# Fitting a nanobody to a small secreted tick protein

How could a nanobody grip a surface where oily side chains and charges sat side by side? The site on this putative 8.9 kDa secreted protein from Ixodes ticks mixed isoleucines, tyrosines and prolines with lysine, arginine and acidic residues. Covering the nonpolar patches meant also accommodating their charged neighbors. All structures and outcomes here were computed, and none was measured in an experiment.

Target sequence: MPSPVGVLYAAAVVVAFCHISDGSISRVAVPVKNGKCAYDGHLLSHNYALDRQSPCEKVICDTKQRVVYIGLCSPVANPENCEIRTREERYPYCCPQPYCGKP

Starting nanobody: QVQLVESGGGLVQPGGSLRLSCVASGFTVILYPMNWFRQAPGKEREFVAGVGKISGSTYYADSVKGRFTVSRDDAKNTVYLQMNSLKPEDTGVYYCKRTTNDPADDLWGQGTQVTVSS

This is the structural model for those sequences.
Amino acid sequence: MPSPVGVLYAAAVVVAFCHISDGSISRVAVPVKNGKCAYDGHLLSHNYALDRQSPCEKVICDTKQRVVYIGLCSPVANPENCEIRTREERYPYCCPQPYCGKP
Amino acid sequence: QVQLVESGGGLVQPGGSLRLSCVASGFTVILYPMNWFRQAPGKEREFVAGVGKISGSTYYADSVKGRFTVSRDDAKNTVYLQMNSLKPEDTGVYYCKRTTNDPADDLWGQGTQVTVSS
């Protein structure tokens, strides 16, 4: 059943996203290949922290528990109803931020 | 804004205690190694204590072991430095630092003055 490979990946992604809903930090089970976490096309050494832009997230490898910790963007306070902007930078600078700048 | 703000410094007698706070904004402290440094007048900044990302392992300079305790309150996004048995040699400006894999992205607070004197 070769088509289940694509379905399995989609199902795994959906399950991982459900677990991510537990706040700003999530744990995602990953394979460990040659002593490195294999996550979304990256090979990460133990305790290495990868700052990504797309998606905007921080990924921290734990080869002993065979997981990555994923840091998400925090909810942004916007009491002045300023424009929400993102930057083309790596986490956390790509996180949505209020822009209340004066021209 | 990504920033660190230290507080809790002041003037204290030898043998006294202070608790420093480092409040982080714009990022989540558990995701980064967080360190305390200090700088006496005319000297270079020196490492004091730190807490590792995620698990929160702590580490200390030899000069402060047993007297200082670093901790992290994840709900308040804050790092603390409890300083006990203070000595005049502990006098200086104390800085909180967020460390990353890229030194250009290391982040420092503005510092808080600690003065240990009679």
């Amino acid at each position: 059943m070769p088509s289940p490979v694509g379905v399995l990946y989609a199902a795994a992604v959906v399950v991982a996203f459900c677990h991510i809903s537990d706040g700003s930090i999530s744990r995602v089970a990953v394979p460990v290949k040659n002593g490195k976490c294999a996550y979304d096309g990256h090979l990460l050494s133990h305790n290495y922290a990868l700052d990504r832009q797309s998606p905007c997230e921080k990924v921290i490898c734990d080869t002993k528990q065979r997981v990555v910790y994923i840091g998400l963007c925090s909810p942004v306070a916007n009491p002045e109803n300023c424009e929400i902007r993102t930057r083309e930078e790596r986490y956390p600078y790509c996180c949505p931020q209020p822009y209340c700048g004066k021209p | 804004q990504v920033q660190l703000v230290e507080s809790g410094g002041g003037l204290v007698q030898p043998g006294g205690s202070l608790r420093l706070s480092c409040v982080a904004s714009g990022f989540t402290v558990i995701l980064y190694p967080m360190n305390w440094f200090r700088q006496a007048p005319g000297k270079e900044r020196e490492f004091v204590a730190g807490v590792g990302k995620i698990s929160g392992s702590t580490y200390y300079a030899d000069s402060v072991k047993g007297r200082f305790t670093v901790s992290r309150d994840d709900a308040k996004n804050t790092v603390y430095l409890q300083m006990n048995s203070l000595k005049p040699e502990d006098t200086g400006v104390y800085y909180c630092k967020r460390t990353t894999n890229d030194p250009a992205d290391d982040l420092w607070g503005q510092g808080t003055q600690v003065t240990v004197s009679s």

Numbering runs sequentially along each chain, with no antibody scheme. At the start, the nanobody's CDR1 loop lay across target Ile25, Lys58 and Ile60, CDR2 met target Asn47, Ile60 and Tyr69, and CDR3 reached target Ala49, Arg90 and Tyr93. Each candidate was made from the current lead and compared with it.

1. G26Q+T100D increased predicted affinity and became the current lead. In CDR1, Gly26 had only grazed target Pro92, whereas Gln26 packed against target Gln97. In CDR3, Thr100 had no steady partner, and Asp100 sat near the like charge of target Asp51. Nanobody Asp105 also lost its hold on target Tyr93. The glutamine's added surface was the likelier benefit, though neither replacement was tested alone.

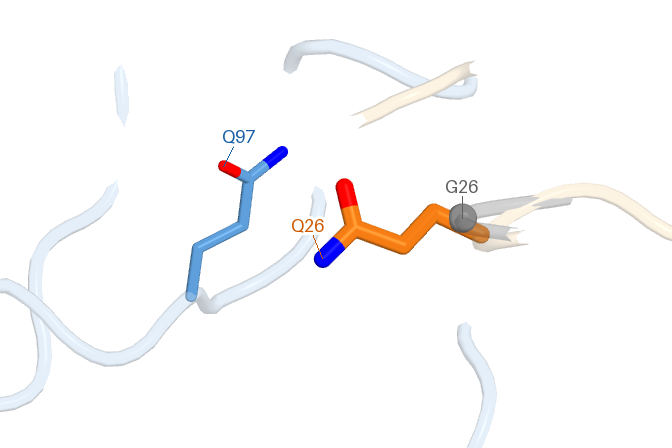
G26Q near target Gln97, with the old side chain gray, the new one orange and target residues blue. Throughout, dashed lines are the polar contacts of just the one model drawn; the text follows the consensus of the predictions, so the two can differ.

2. L31Y+K53R was predicted to be severely damaging, and no reliable binding arrangement emerged. Leu31 in CDR1 had nestled among target Ile25, Lys58, Ile60, Gly71 and Tyr91. Lys53 in CDR2 had hydrogen-bonded to the backbone of target Asn47 and packed on that residue and Ile60. Both replacements were bulkier, and either might have crowded its site.

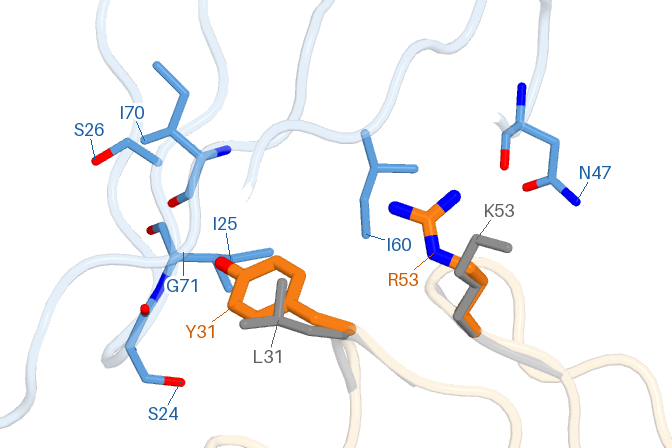
L31Y+K53R laid onto the earlier pose, near target Ile25, Asn47, Ile60 and Gly71.

3. With I30W, predicted affinity decreased. Ile30 in CDR1 had rested on target Ile25, a natural pairing of branched hydrocarbons. The tryptophan variant could not be placed with confidence, suggesting that a broad, rigid ring was a poor substitute.

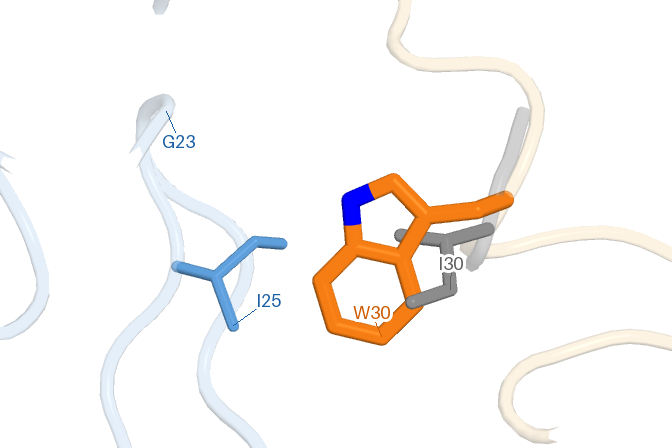
I30W beside target Gly23 and Ile25.

4. L31W+D100H was expected to be a much weaker binder, and its position on the target was uncertain. Histidine would have removed the like-charge pairing of nanobody Asp100 with target Asp51. Any such relief was outweighed, perhaps because tryptophan overfilled the space Leu31 had occupied between target Ile25 and Ile60.

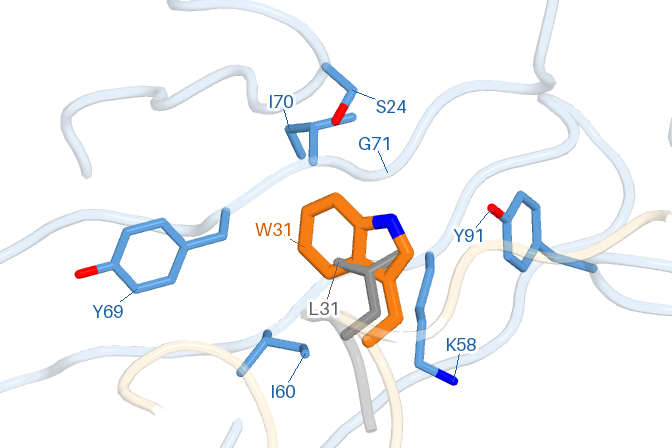
L31W among target Lys58, Ile60, Gly71 and Tyr91.

5. Y32R sharply decreased predicted affinity, leaving no trustworthy model of the complex. Tyr32 in CDR1 had packed against target Lys58. An aromatic ring can lie comfortably along a lysine, whereas arginine would have brought a second positive charge, a plausible cause of the loss.

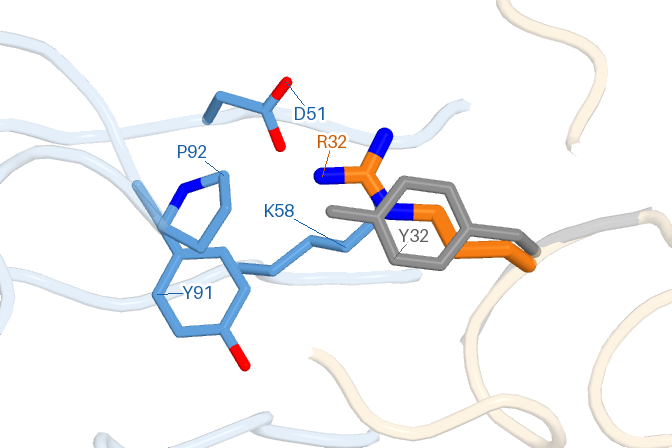
Y32R laid onto the earlier pose, near target Asp51, Lys58 and Tyr91.

6. For T28Y+I54F, the prediction was a far weaker binder with no settled orientation. Thr28 in CDR1 had touched target Ser24, and Ile54 in CDR2 had packed on target Ile60 and Tyr69. Each compact, branched side chain gave way to a ring, and one or both may have fitted badly.

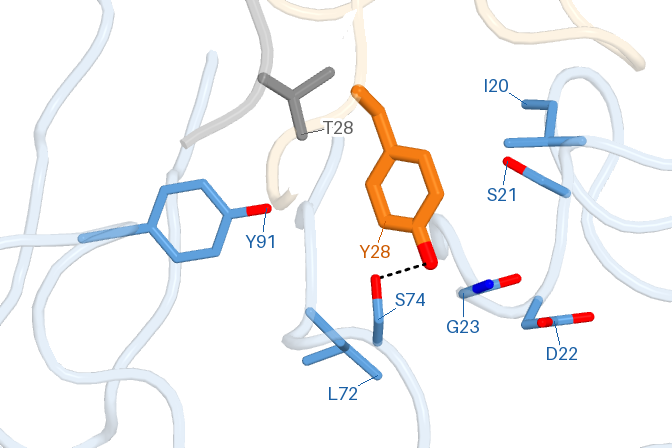
T28Y near target Ile20, Asp22, Gly23 and Leu72.

7. F27M+L31R was predicted to be highly damaging and gave no dependable docking. Phe27 in CDR1 had lain against target Pro92, a favorable ring-on-ring contact that flexible methionine could not copy. Arginine at 31 would have carried a charge into a largely nonpolar patch, next to the positive target Lys58. Either could have accounted for the drop.

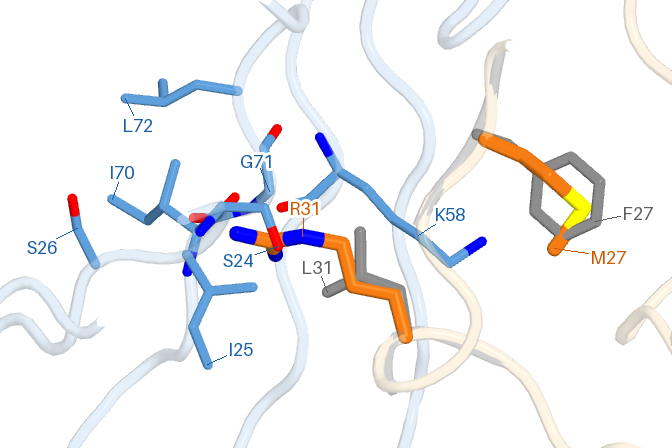
F27M+L31R laid onto the earlier pose, near target Ile25, Lys58 and Gly71.

8. Predicted affinity decreased steeply with R98L+N101M, both in CDR3, and the binding geometry became uncertain. Arg98 only brushed target Pro92 and Tyr93 in the current lead, but Asn101 hydrogen-bonded to the backbone of target Ala49. Methionine lacked the amide for that bond, while leucine might also have disturbed the loop's base.

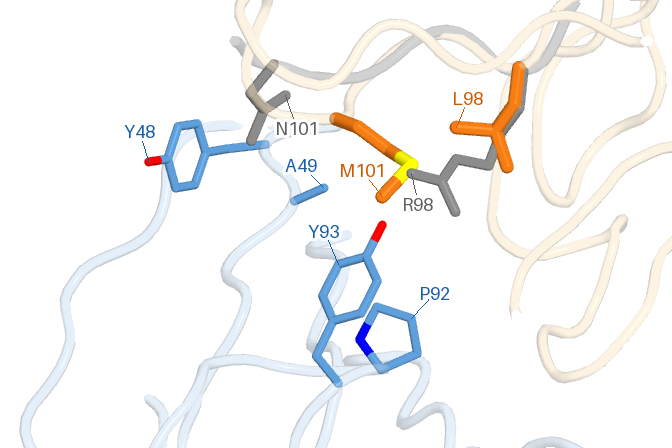
R98L+N101M laid onto the earlier pose, near target Ala49, Pro92 and Tyr93.

9. K53P was expected to be a weaker binder and could not be positioned reliably. Proline had neither the reach nor the hydrogen-bond donor that Lys53 offered to target Asn47, and it may have constrained CDR2 as well.

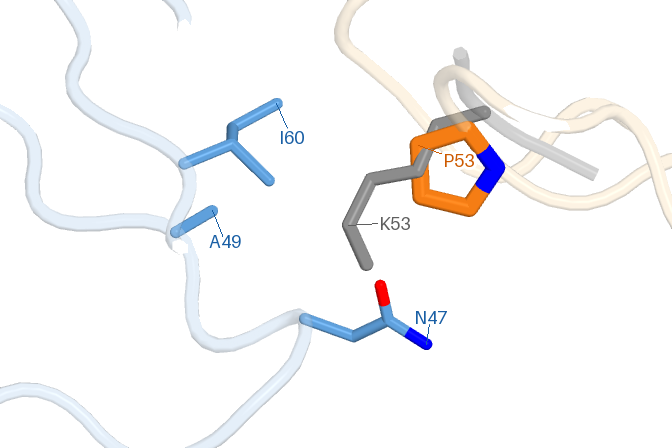
K53P near target Asn47, Ala49 and Ile60.

10. L31D+I54A brought a large decrease in predicted affinity, with no convincing complex. Nanobody Leu31 and Ile54 had both packed on target Ile60. Aspartate and alanine stripped away much of that hydrocarbon cover, and the chance of a salt bridge to target Lys58 apparently did not compensate.

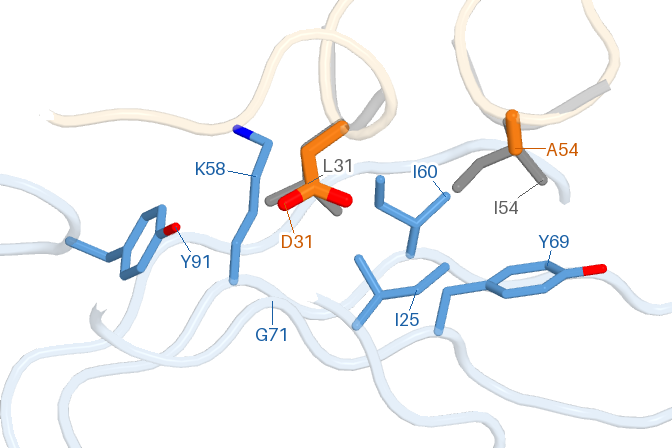
L31D+I54A laid onto the earlier pose, near target Ile25, Lys58, Ile60 and Tyr69.

11. Y32A+R98K was predicted to be very damaging, and its placement was unresolved. Alanine removed the ring that had covered target Lys58, while lysine kept the charge at a position only lightly touching target Pro92 and Tyr93. Given candidate 5, losing Tyr32 was the likelier cause, though this pair could not establish it.

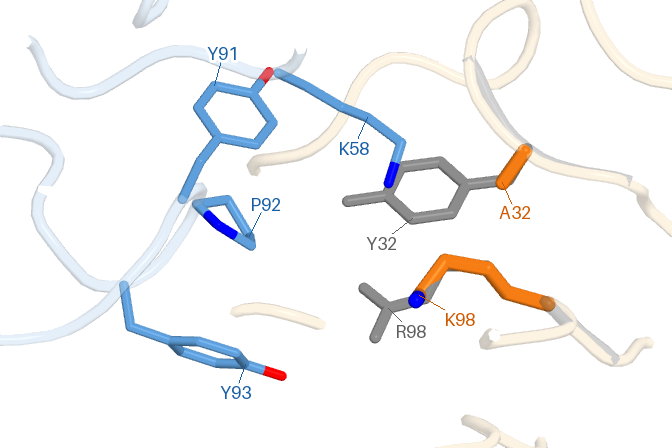
Y32A+R98K laid onto the earlier pose, near target Lys58, Pro92 and Tyr93.

12. I30V+L31I decreased predicted affinity and yielded no secure fit. Both original residues had packed on target Ile25. Valine shortened one by a carbon, and isoleucine moved the other's branch toward the backbone. Since both stayed nonpolar, the result suggested that shape mattered here along with hydrophobicity.

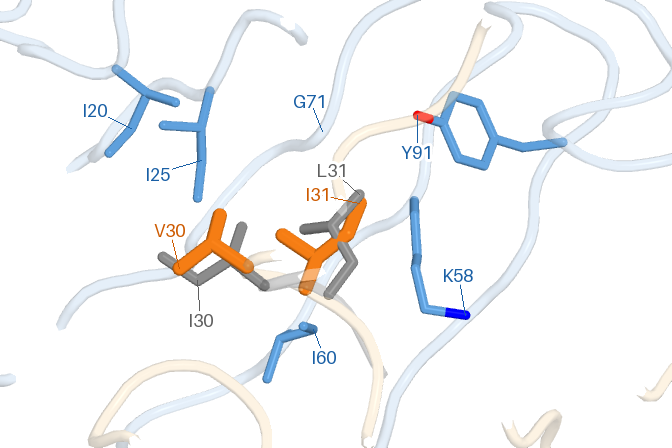
I30V+L31I near target Ile25, Lys58 and Ile60.

13. Q26R+T28I was predicted to be advantageous and was carried forward as the current lead. Arg26 kept the packing on target Gln97 and added a hydrogen bond to the backbone of target Pro96. Ile28 retained threonine's contact with target Ser24 and also reached Ile25, extending the nonpolar contact. Either gain may have offset nanobody Leu31 losing touch with target Gly71 and Tyr91.

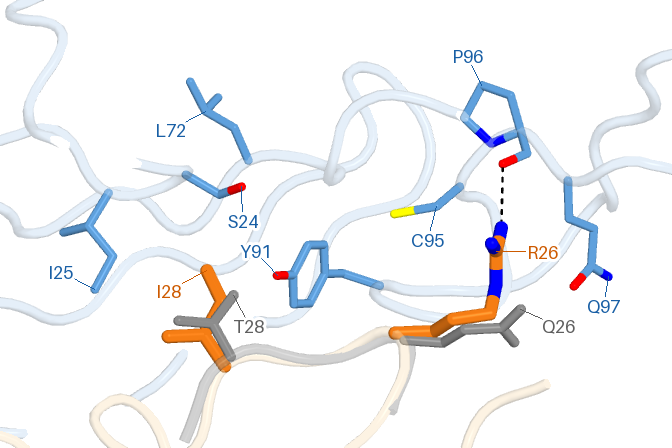
Q26R+T28I near target Ser24, Ile25, Pro96 and Gln97.

14. With I30Y+K53Y, the nanobody was expected to be a much weaker binder, and no clear binding mode appeared. Rings displaced both the Ile30 contact with target Ile25 and the Lys53 bond to target Asn47. Each position had already fared poorly when changed alone, so both may have contributed.

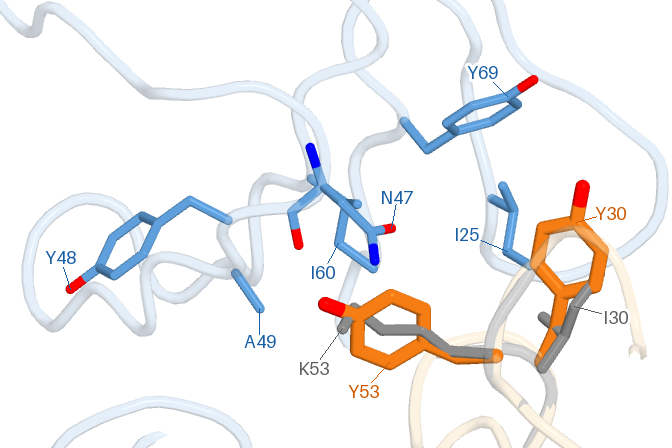
I30Y+K53Y laid onto the earlier pose, near target Ile25, Asn47 and Ile60.

15. L31I+K53N greatly decreased predicted affinity and left the complex ill-defined. Isoleucine again reshaped the side chain facing target Ile25, Lys58 and Ile60. Asparagine could donate a hydrogen bond, but was perhaps too short to reach the backbone of target Asn47 as lysine had.

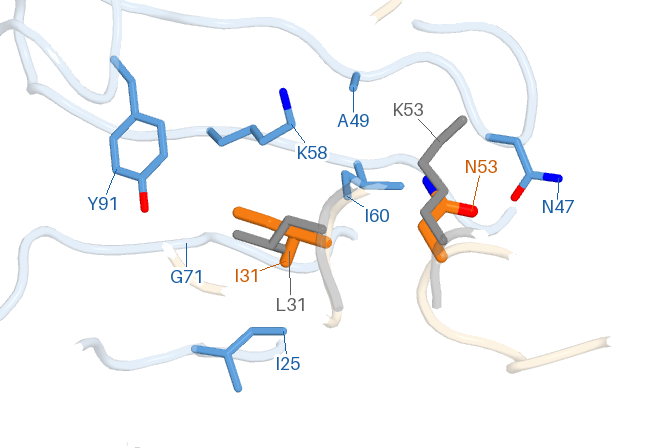
L31I+K53N near target Ile25, Asn47, Lys58 and Ile60.

16. K53T was predicted to be strongly damaging. Thr53 still packed on target Ile60, but both the hydrogen bond and the packing with target Asn47 were gone. Together with the other replacements at 53, this suggested a need for lysine's particular combination of a long, slim chain and a donor at its tip.

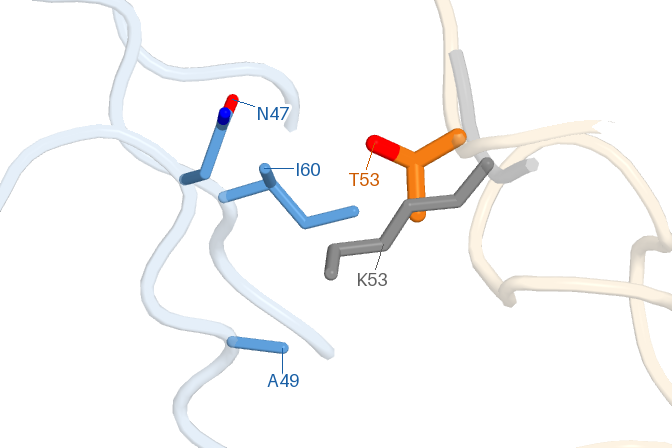
K53T near target Asn47, Ala49 and Ile60.

17. Predicted affinity increased with D105Y, which became the current lead. Asp105 in CDR3 had lacked a steady partner. Tyr105 hydrogen-bonded to target Glu89 and packed against target Glu89, Arg90 and Tyr93, while nanobody Asp100 gained a salt bridge to target Arg90. A neutral ring with a polar tip appeared well suited to this mix of charged and aromatic neighbors.

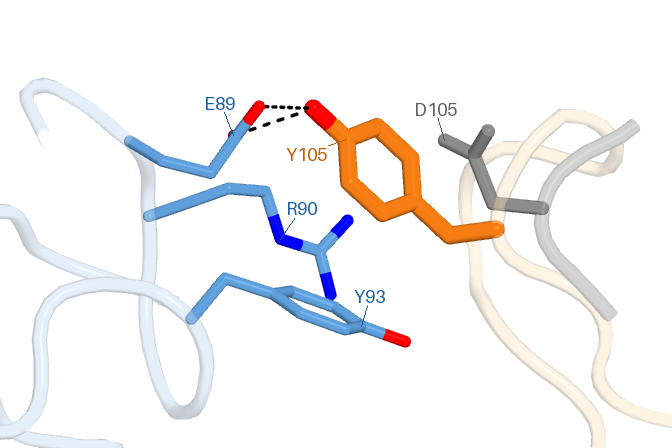
D105Y beside target Glu89, Arg90 and Tyr93.

18. I28R+D102P was expected to be a weaker binder. In the current lead, Ile28 packed on target Ile20, Gly23, Ser24 and Ile25, whereas Arg28 touched only Asp22 and Ile25. In CDR3, Pro102 skimmed target Arg90 just as Asp102 had, and the backbone of nanobody Asn101 gained a hydrogen bond to that arginine. The lost nonpolar packing may have outweighed this bond, although proline's effect could not be separated.

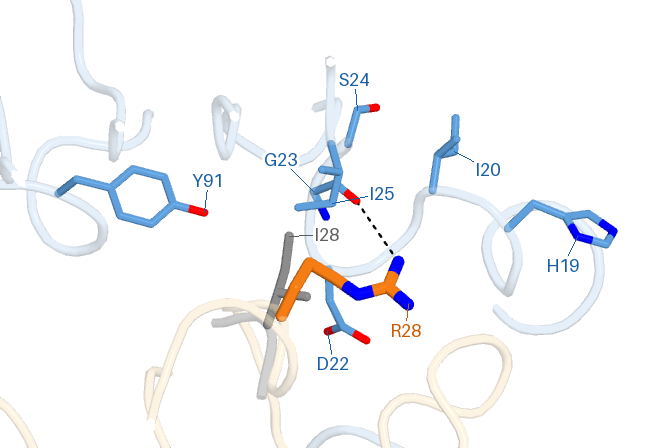
I28R near target Ile20, Asp22, Gly23, Ser24 and Ile25.

Candidate 17 was the best design overall, carrying G26R+T28I+T100D+D105Y relative to the start. It was expected to be a much stronger binder than the starting nanobody, with moderate confidence in its modelled interface.

Final nanobody: QVQLVESGGGLVQPGGSLRLSCVASRFIVILYPMNWFRQAPGKEREFVAGVGKISGSTYYADSVKGRFTVSRDDAKNTVYLQMNSLKPEDTGVYYCKRTDNDPAYDLWGQGTQVTVSS

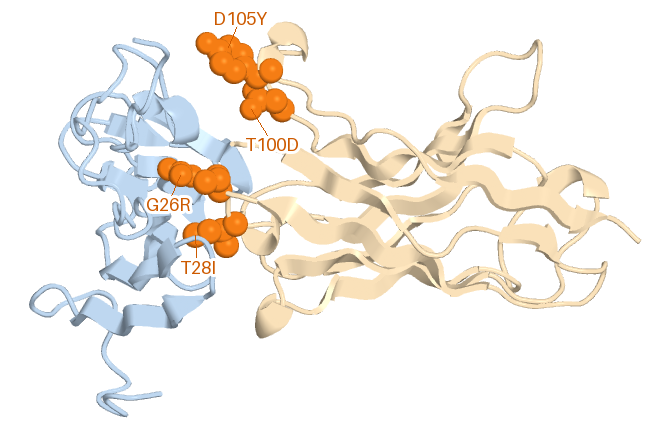
The final complex, with the target pale blue, the nanobody pale orange and side chains that differ from the start as orange spheres.

The predictions favored a close-fitting aliphatic cover for target Ile25 and Ile60, supplied by nanobody Ile28, Ile30, Leu31 and Ile54. They kept aromatic rings in CDR1, with Phe27 on target Pro92 and Tyr32 on target Lys58. Nanobody Lys53 and Asn101 provided hydrogen bonds to the backbone of target Asn47 and Ala49. The gains came around that core, in designs with a long polar side chain at 26 reaching target Gln97, isoleucine at 28, and tyrosine at 105 against target Glu89, Arg90 and Tyr93. Only the tyrosine was tested alone. Nanobody Asp100 ended up paired with target Arg90, though still near the like charge of target Asp51.

The predictions argued against tryptophan at 30, arginine at 32 and giving up Lys53. On the weaker evidence of paired replacements, they also disfavored rings or charges at 28 and 31, reshaping Leu31, and changing Phe27, Ile54, Arg98 or Asn101. Above all, they favored preserving the nanobody's snug core and adding contacts at its edges.